# Side-chain requirements at the interface with a Bacteroidota HPt domain

The target is a Bacteroidota protein containing a histidine phosphotransfer (HPt) domain. Its site is almost wholly helical, with hydrophobic residues set among charged and polar ones.

Target sequence: MEYTIFKPEYLLSISGGDREIMAEIAGIFGNQVPEFLTGMKNLLKEEKYPELGLLAHKAKGSVTVLGMDETAKMLKEFELLAKGGEQKERYEGFIAVFEADSARVMEEVNDYLGKNI

The starting binder, a 79-residue miniprotein, meets this site with its helices 1, 3 and 4.

Starting sequence: SMTIPEKLELLMFLLMDHVEKHSKDPDVKKTIYEYYEEFKEAMGQGDNHNAIKAILLIKQVMEDDVFIEFLDMMVARSQ

Here is the predicted structure of the unmutated complex.
């Protein structure tokens, strides 16, 4: 499988190359994604923009560990716009990109761990 | 070779050393130390899952530049 979103370098460095530690980190990320998505969609619907920005910040930290550099840039932009309540018409698009990138990265990480186990 | 608990202890040591040197926001640092206490409790119980979770919670609250610098340092160290 060709990796388009996942970059293993950070995950490898913080895990010391340990497969069990990497699998735990990936599992925690996989459990966080639905919580982030539900939270983002609810906060957007409730028009709680500063809280939405804070949630984008937390998601950015999680994707960074998996080397998702472009997703992290997008989430930084989302965070700053949401905290200012600016360009609200773009927020659904940011959430959709996060959803798509997270689904793809879970496929890539699971493939990576399967080959390295 | 190192056991999983030993690897987690080394990772937390390096993370906390980096936080001490580079994190400047006292509210962020206070929250980080609270998660560090959770890490120590999990390690005392042999609970690697919650120890790893505590490490990841620290990363979620760190200042962006401080966290990225830590990750880059860890990559350089592994070279």
């Amino acid at each position: 499988m060709e990796y388009t979103i996942f970059k293993p370098e950070y995950l490898l460095s913080i895990s010391g190359g340990d497969r069990e530690i990497m699998a735990e980190i990936a599992g925690i990320f996989g459990n966080q994604v639905p919580e982030f998505l539900t939270g983002m969609k609810n906060l957007l619907k409730e028009e709680k923009y500063p809280e939405l920005g804070l949630l984008a910040h937390k998601a950015k930290g999680s994707v960074t560990v998996l080397g998702m550099d472009e997703t992290a840039k997008m989430l930084k932009e989302f965070e700053l716009l949401a905290k200012g309540g600016e360009q609200k018409e773009r927020y659904e698009g940011f959430i959709a990109v996060f959803e798509a990138d997270s689904a793809r990265v879970m496929e890539e990480v699971n493939d990576y761990l399967g080959k390295n186990i | 070779s190192m056991t999983i608990p030993e690897k987690l202890e080394l990772l937390m040591f390096l993370l906390m050393d980096h936080v001490e040197k580079h994190s400047k926001d006292p509210d962020v640092k206070k929250t980080i130390y609270e998660y560090y206490e959770e890490f120590k409790e999990a390690m005392g119980q042999g609970d690697n899952h919650n120890a790893i979770k505590a490490i990841l919670l620290i990363k979620q609250v760190m200042e962006d530049d401080v966290f990225i610098e830590f990750l880059d340092m860890m990559v350089a160290r592994s070279q």

All structures and effects described here come from computation, not experiment. Each mutant carries one substitution in the binder and is compared with the reference, the best design up to that point.

## Binder helices 4 and 1

D72E lengthens a helix 4 aspartate that hydrogen-bonds to target Y10. The predicted outcome is a strongly destabilized complex. No reliable pose emerges, though the extra methylene may carry the carboxylate past the tyrosine hydroxyl.

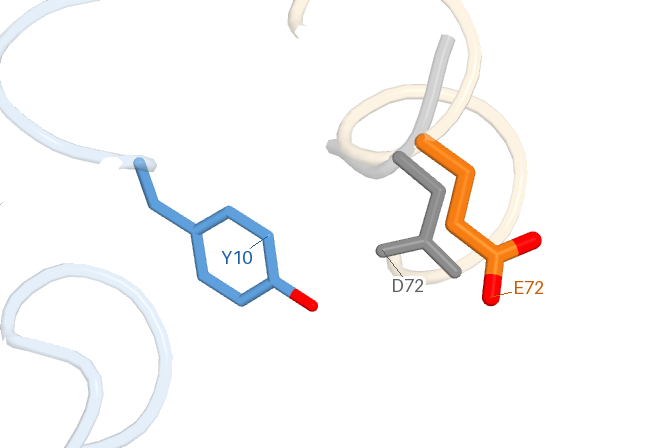
D72E overlaid on the reference pose near target Y10, with the old side chain gray, the new one orange and target residues blue. Each close-up shows one of several predicted models, with close polar atoms joined by dashes; the discussion ignores those that don't recur across predictions.

L8Y replaces a helix 1 leucine that rests against target I21. With tyrosine in place, predicted binding falls sharply. The model cannot dock this mutant with confidence; the large ring may not fit the leucine's space.

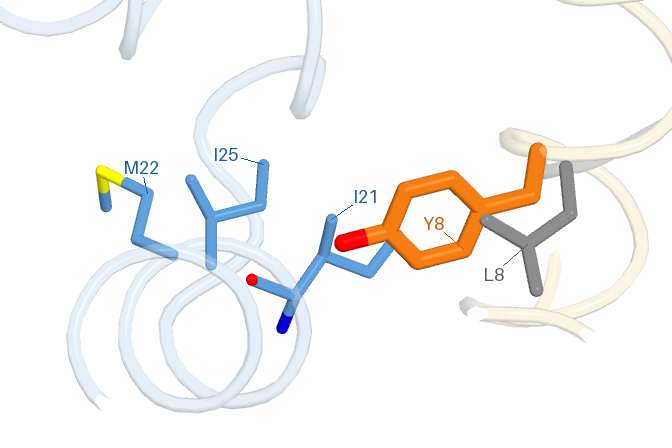
L8Y overlaid on the reference pose, with target I21, M22 and I25.

L8I exchanges the same leucine, beside target I21, for its isomer. Swapped into the reference, it severely impairs modelled binding. The pose is again uncertain. Since size and hydrophobicity are conserved, the position seems to depend on leucine's particular shape.

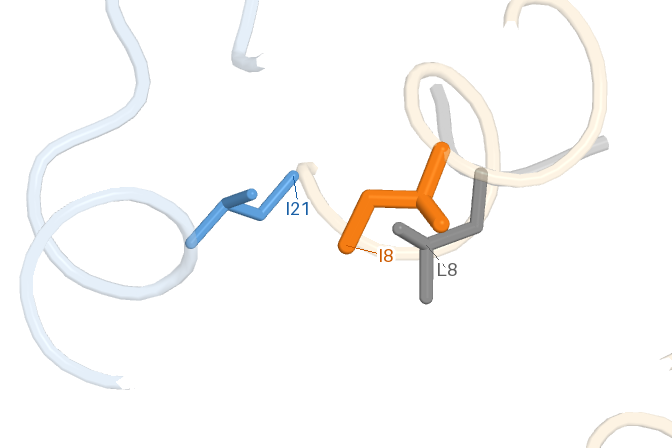
L8I overlaid on the reference pose, with target I21.

L11M alters the leucine one turn along, which contacts target I14. After this substitution, the computed affinity is lower. No dependable pose is obtained, but flexible methionine plausibly fits the isoleucine less snugly.

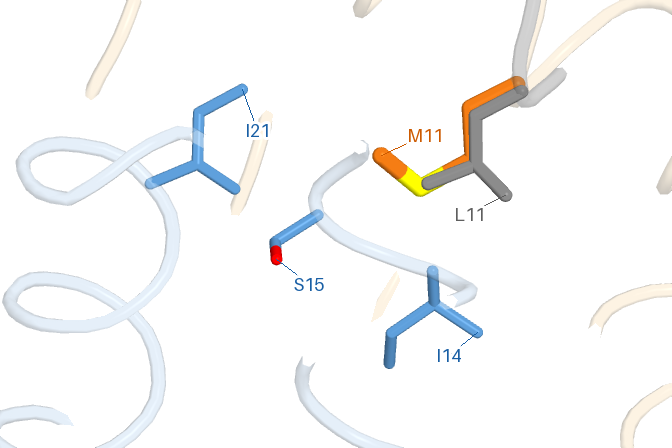
L11M with target I14, S15 and I21.

I4A shortens a helix 1 residue lying against target D18, E20 and I21. Binding drops steeply, according to the model. The mutant's placement is unresolved, although a methyl group is unlikely to cover the same surface.

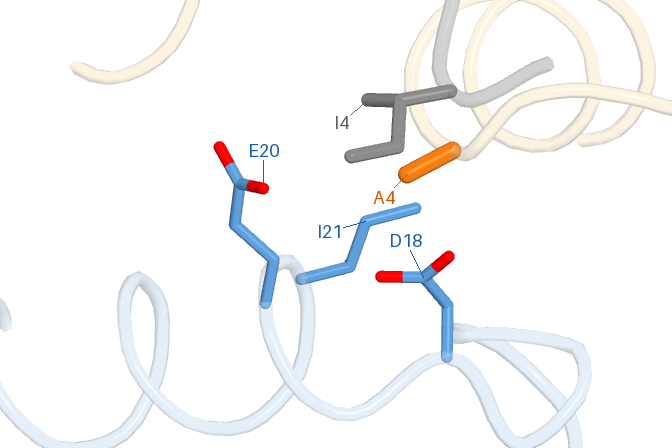
I4A overlaid on the reference pose, with target D18, E20 and I21.

F13K changes a helix 1 phenylalanine with no persistent target contact. With lysine installed, the design is predicted to be a far superior binder, and it becomes the reference. K13 makes no lasting contact either, but the backbone of binder M62 gains a hydrogen bond to target H57. The effect appears indirect, and the contacts do not establish its cause.

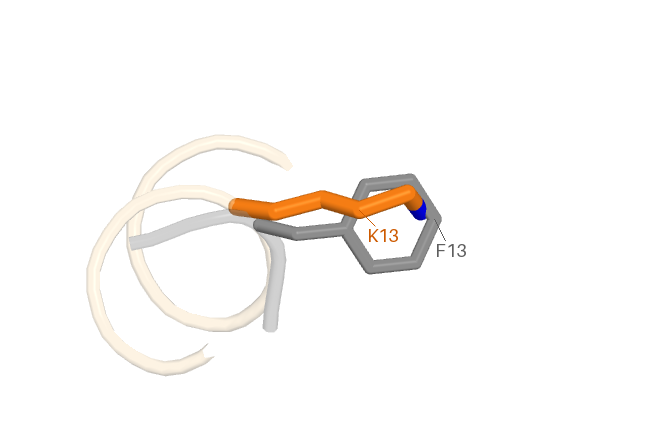
F13K, with no target residue close enough to be drawn.

## Helix 3, its following loop and the periphery

I52S puts a small polar residue where helix 3 packs against target I21, E24 and I28. The substitution is predicted to destabilize the complex greatly. Serine only grazes E24 and I28, probably leaving a gap between the two target isoleucines.

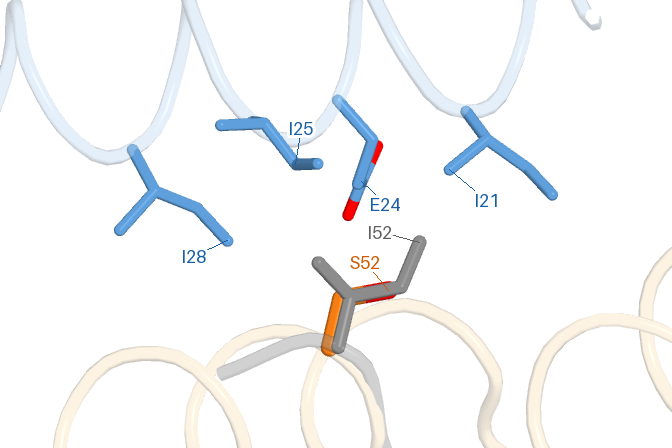
I52S with target I21, E24, I25 and I28.

M62L alters the loop residue whose backbone bonds to target H57. With leucine in place, predicted binding stays about level, so M62 is retained. The hydrogen bond gives way to a faint contact and binder F67 leaves target G61, while binder K59 settles against target G61 and S62. These shifts may offset one another, or the bond may contribute little.

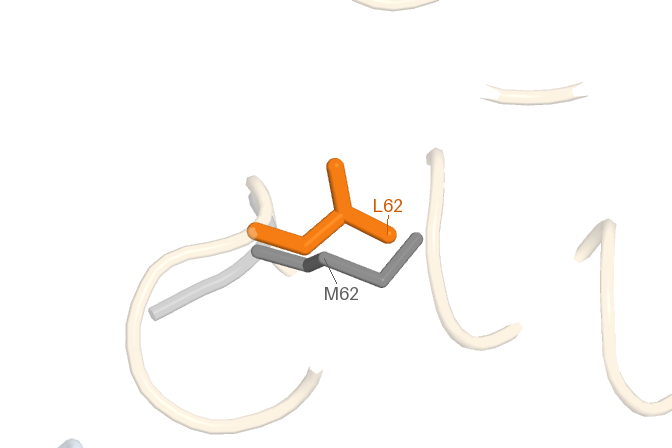
M62L, with no target residue near enough to show.

E9N removes a charge from binder helix 1, at a position without regular target contact. It does not appreciably alter modelled binding and is not adopted. Asparagine also stays clear of the target, which presumably explains the indifference.

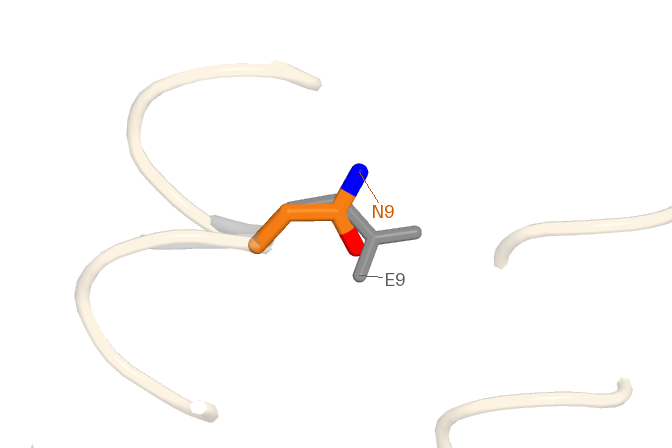
E9N, with no target residue within drawing range.

D27E lengthens a helix 2 aspartate that likewise lacks a steady partner on the target. The computed affinity is essentially the same, and D27 stays. Glutamate keeps the charge and finds no partner either, so the interface is probably unaffected.

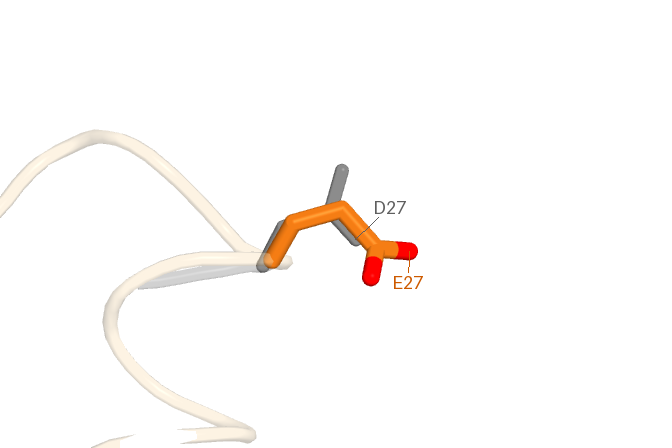
D27E, with no target residue nearby to draw.

K7R replaces a helix 1 lysine that contacts target D18 and I21 and forms a salt bridge with D18. Binding holds roughly steady in the model, and the reference keeps lysine. Arginine retains only the I21 contact, while binder H49 gains packing against target E24. The salt bridge thus seems dispensable, or its loss is compensated.

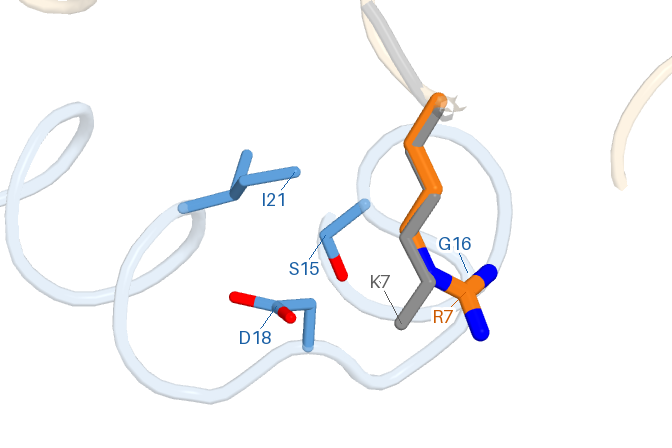
K7R with target S15, G16, D18 and I21.

## Polar and hydrophobic contacts across the site

Q60K changes a helix 3 glutamine that hydrogen-bonds to target Q32 and S62 and lies against target K58. With lysine installed, the design is expected to be a much inferior binder. The new side chain merely brushes those residues and target H57. Binder I52, M62 and D64 also lose, respectively, their packing, hydrogen bond and salt bridge with target I21, H57 and K76. Lysine cannot accept hydrogen bonds and may be repelled by target K58, apparently unsettling the wider interface.

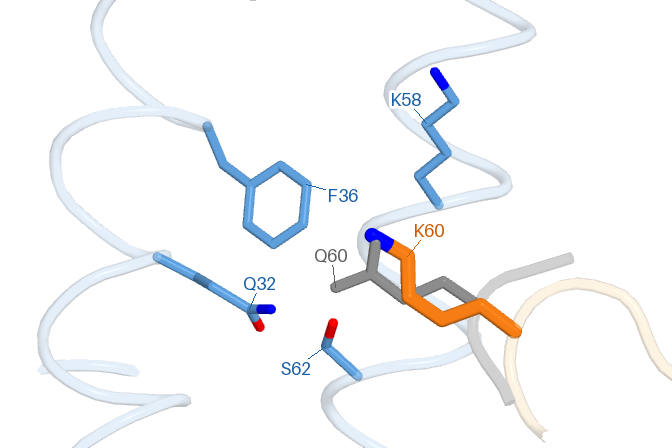
Q60K with target Q32, F36, K58 and S62.

K53E reverses the charge of a helix 3 residue that just reaches target I28. The modelled complex is about as stable as before, and the substitution is set aside. Glutamate makes the same marginal contact, suggesting that charge matters little here.

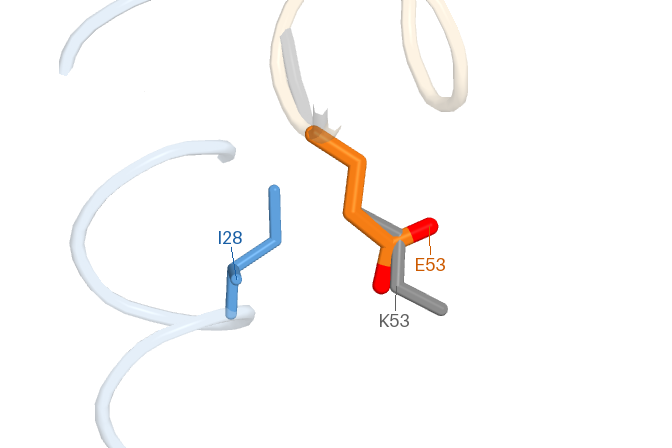
K53E with target I28.

L71I alters a helix 4 leucine packed against target Y10. With isoleucine in place, predicted binding falls. I71 still meets the tyrosine, but binder D72 loses its hydrogen bond to it and binder V75 its packing. Branching nearer the backbone may shift the helix relative to the ring.

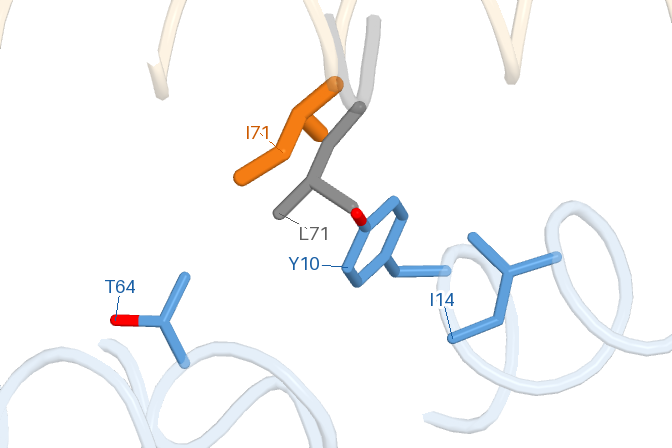
L71I with target Y10, I14 and T64.

K59L replaces a helix 3 lysine lying against target V65. The substitution greatly boosts modelled binding, and this mutant becomes the reference. Leucine touches target I14 and V65 only lightly, so added packing is an unlikely explanation. The benefit may come from removing a charge from hydrophobic surroundings.

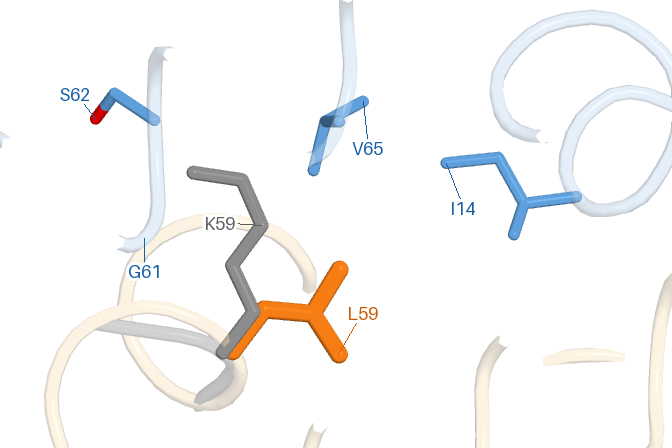
K59L with target I14, G61, S62 and V65.

S78H enlarges a residue at the end of helix 4 that skims target S13. The computed affinity is about the same, so S78 remains. Histidine rests against target L12, S13 and G16, but additional contact at this edge apparently brings little benefit.

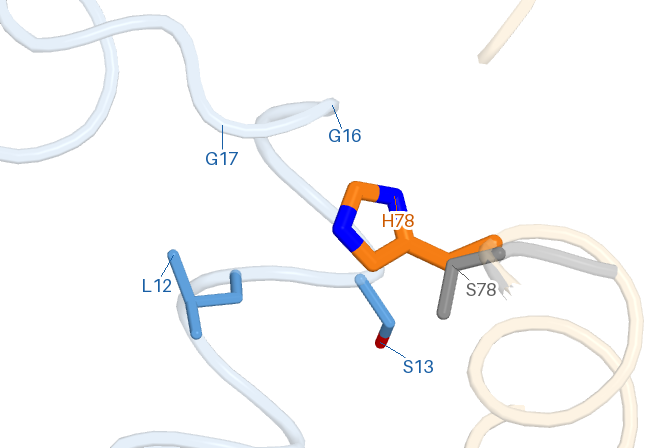
S78H with target L12, S13, G16 and G17.

L8R introduces a charge at the helix 1 leucine facing target I21. Binding drops, the model predicts. Arginine holds no stable contact, and binder K7 loses its packing on target D18, although binder H49 gains some on target E24. Like tyrosine and isoleucine, arginine seems unable to reproduce leucine's fit.

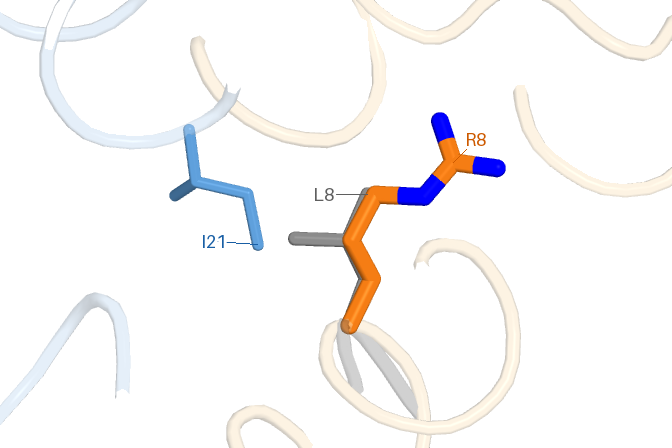
L8R with target I21.

## What the target asks of a binder

The best design is F13K/K59L, predicted to bind far better than the starting sequence and modelled with a confident interface.

Final sequence: SMTIPEKLELLMKLLMDHVEKHSKDPDVKKTIYEYYEEFKEAMGQGDNHNAIKAILLILQVMEDDVFIEFLDMMVARSQ

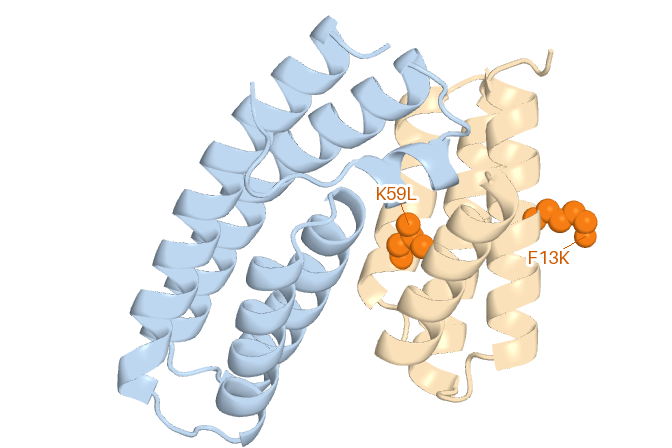
The final complex, with the target pale blue, the binder pale orange and the side chains that differ from the start as orange spheres.

The predictions favor closely fitted aliphatic side chains over target I14, I21 and I28, supplied by binder I4, L8, L11 and I52. Target Y10 is best served by binder L71 and the short carboxylate of D72. At binder position 60, the preference is for a neutral amide that can hydrogen-bond to target Q32 and S62. Leucine is favored over lysine at binder position 59, near target V65, and lysine over phenylalanine at position 13, away from the interface.

The particular substitutions tested at binder positions 7, 9, 27, 53, 62 and 78 are tolerated without a predicted gain. The models argue against shrinking binder I4 or I52, placing a positive charge at position 8 or 60, and assuming that conservative exchanges are safe at positions 8, 11, 71 and 72.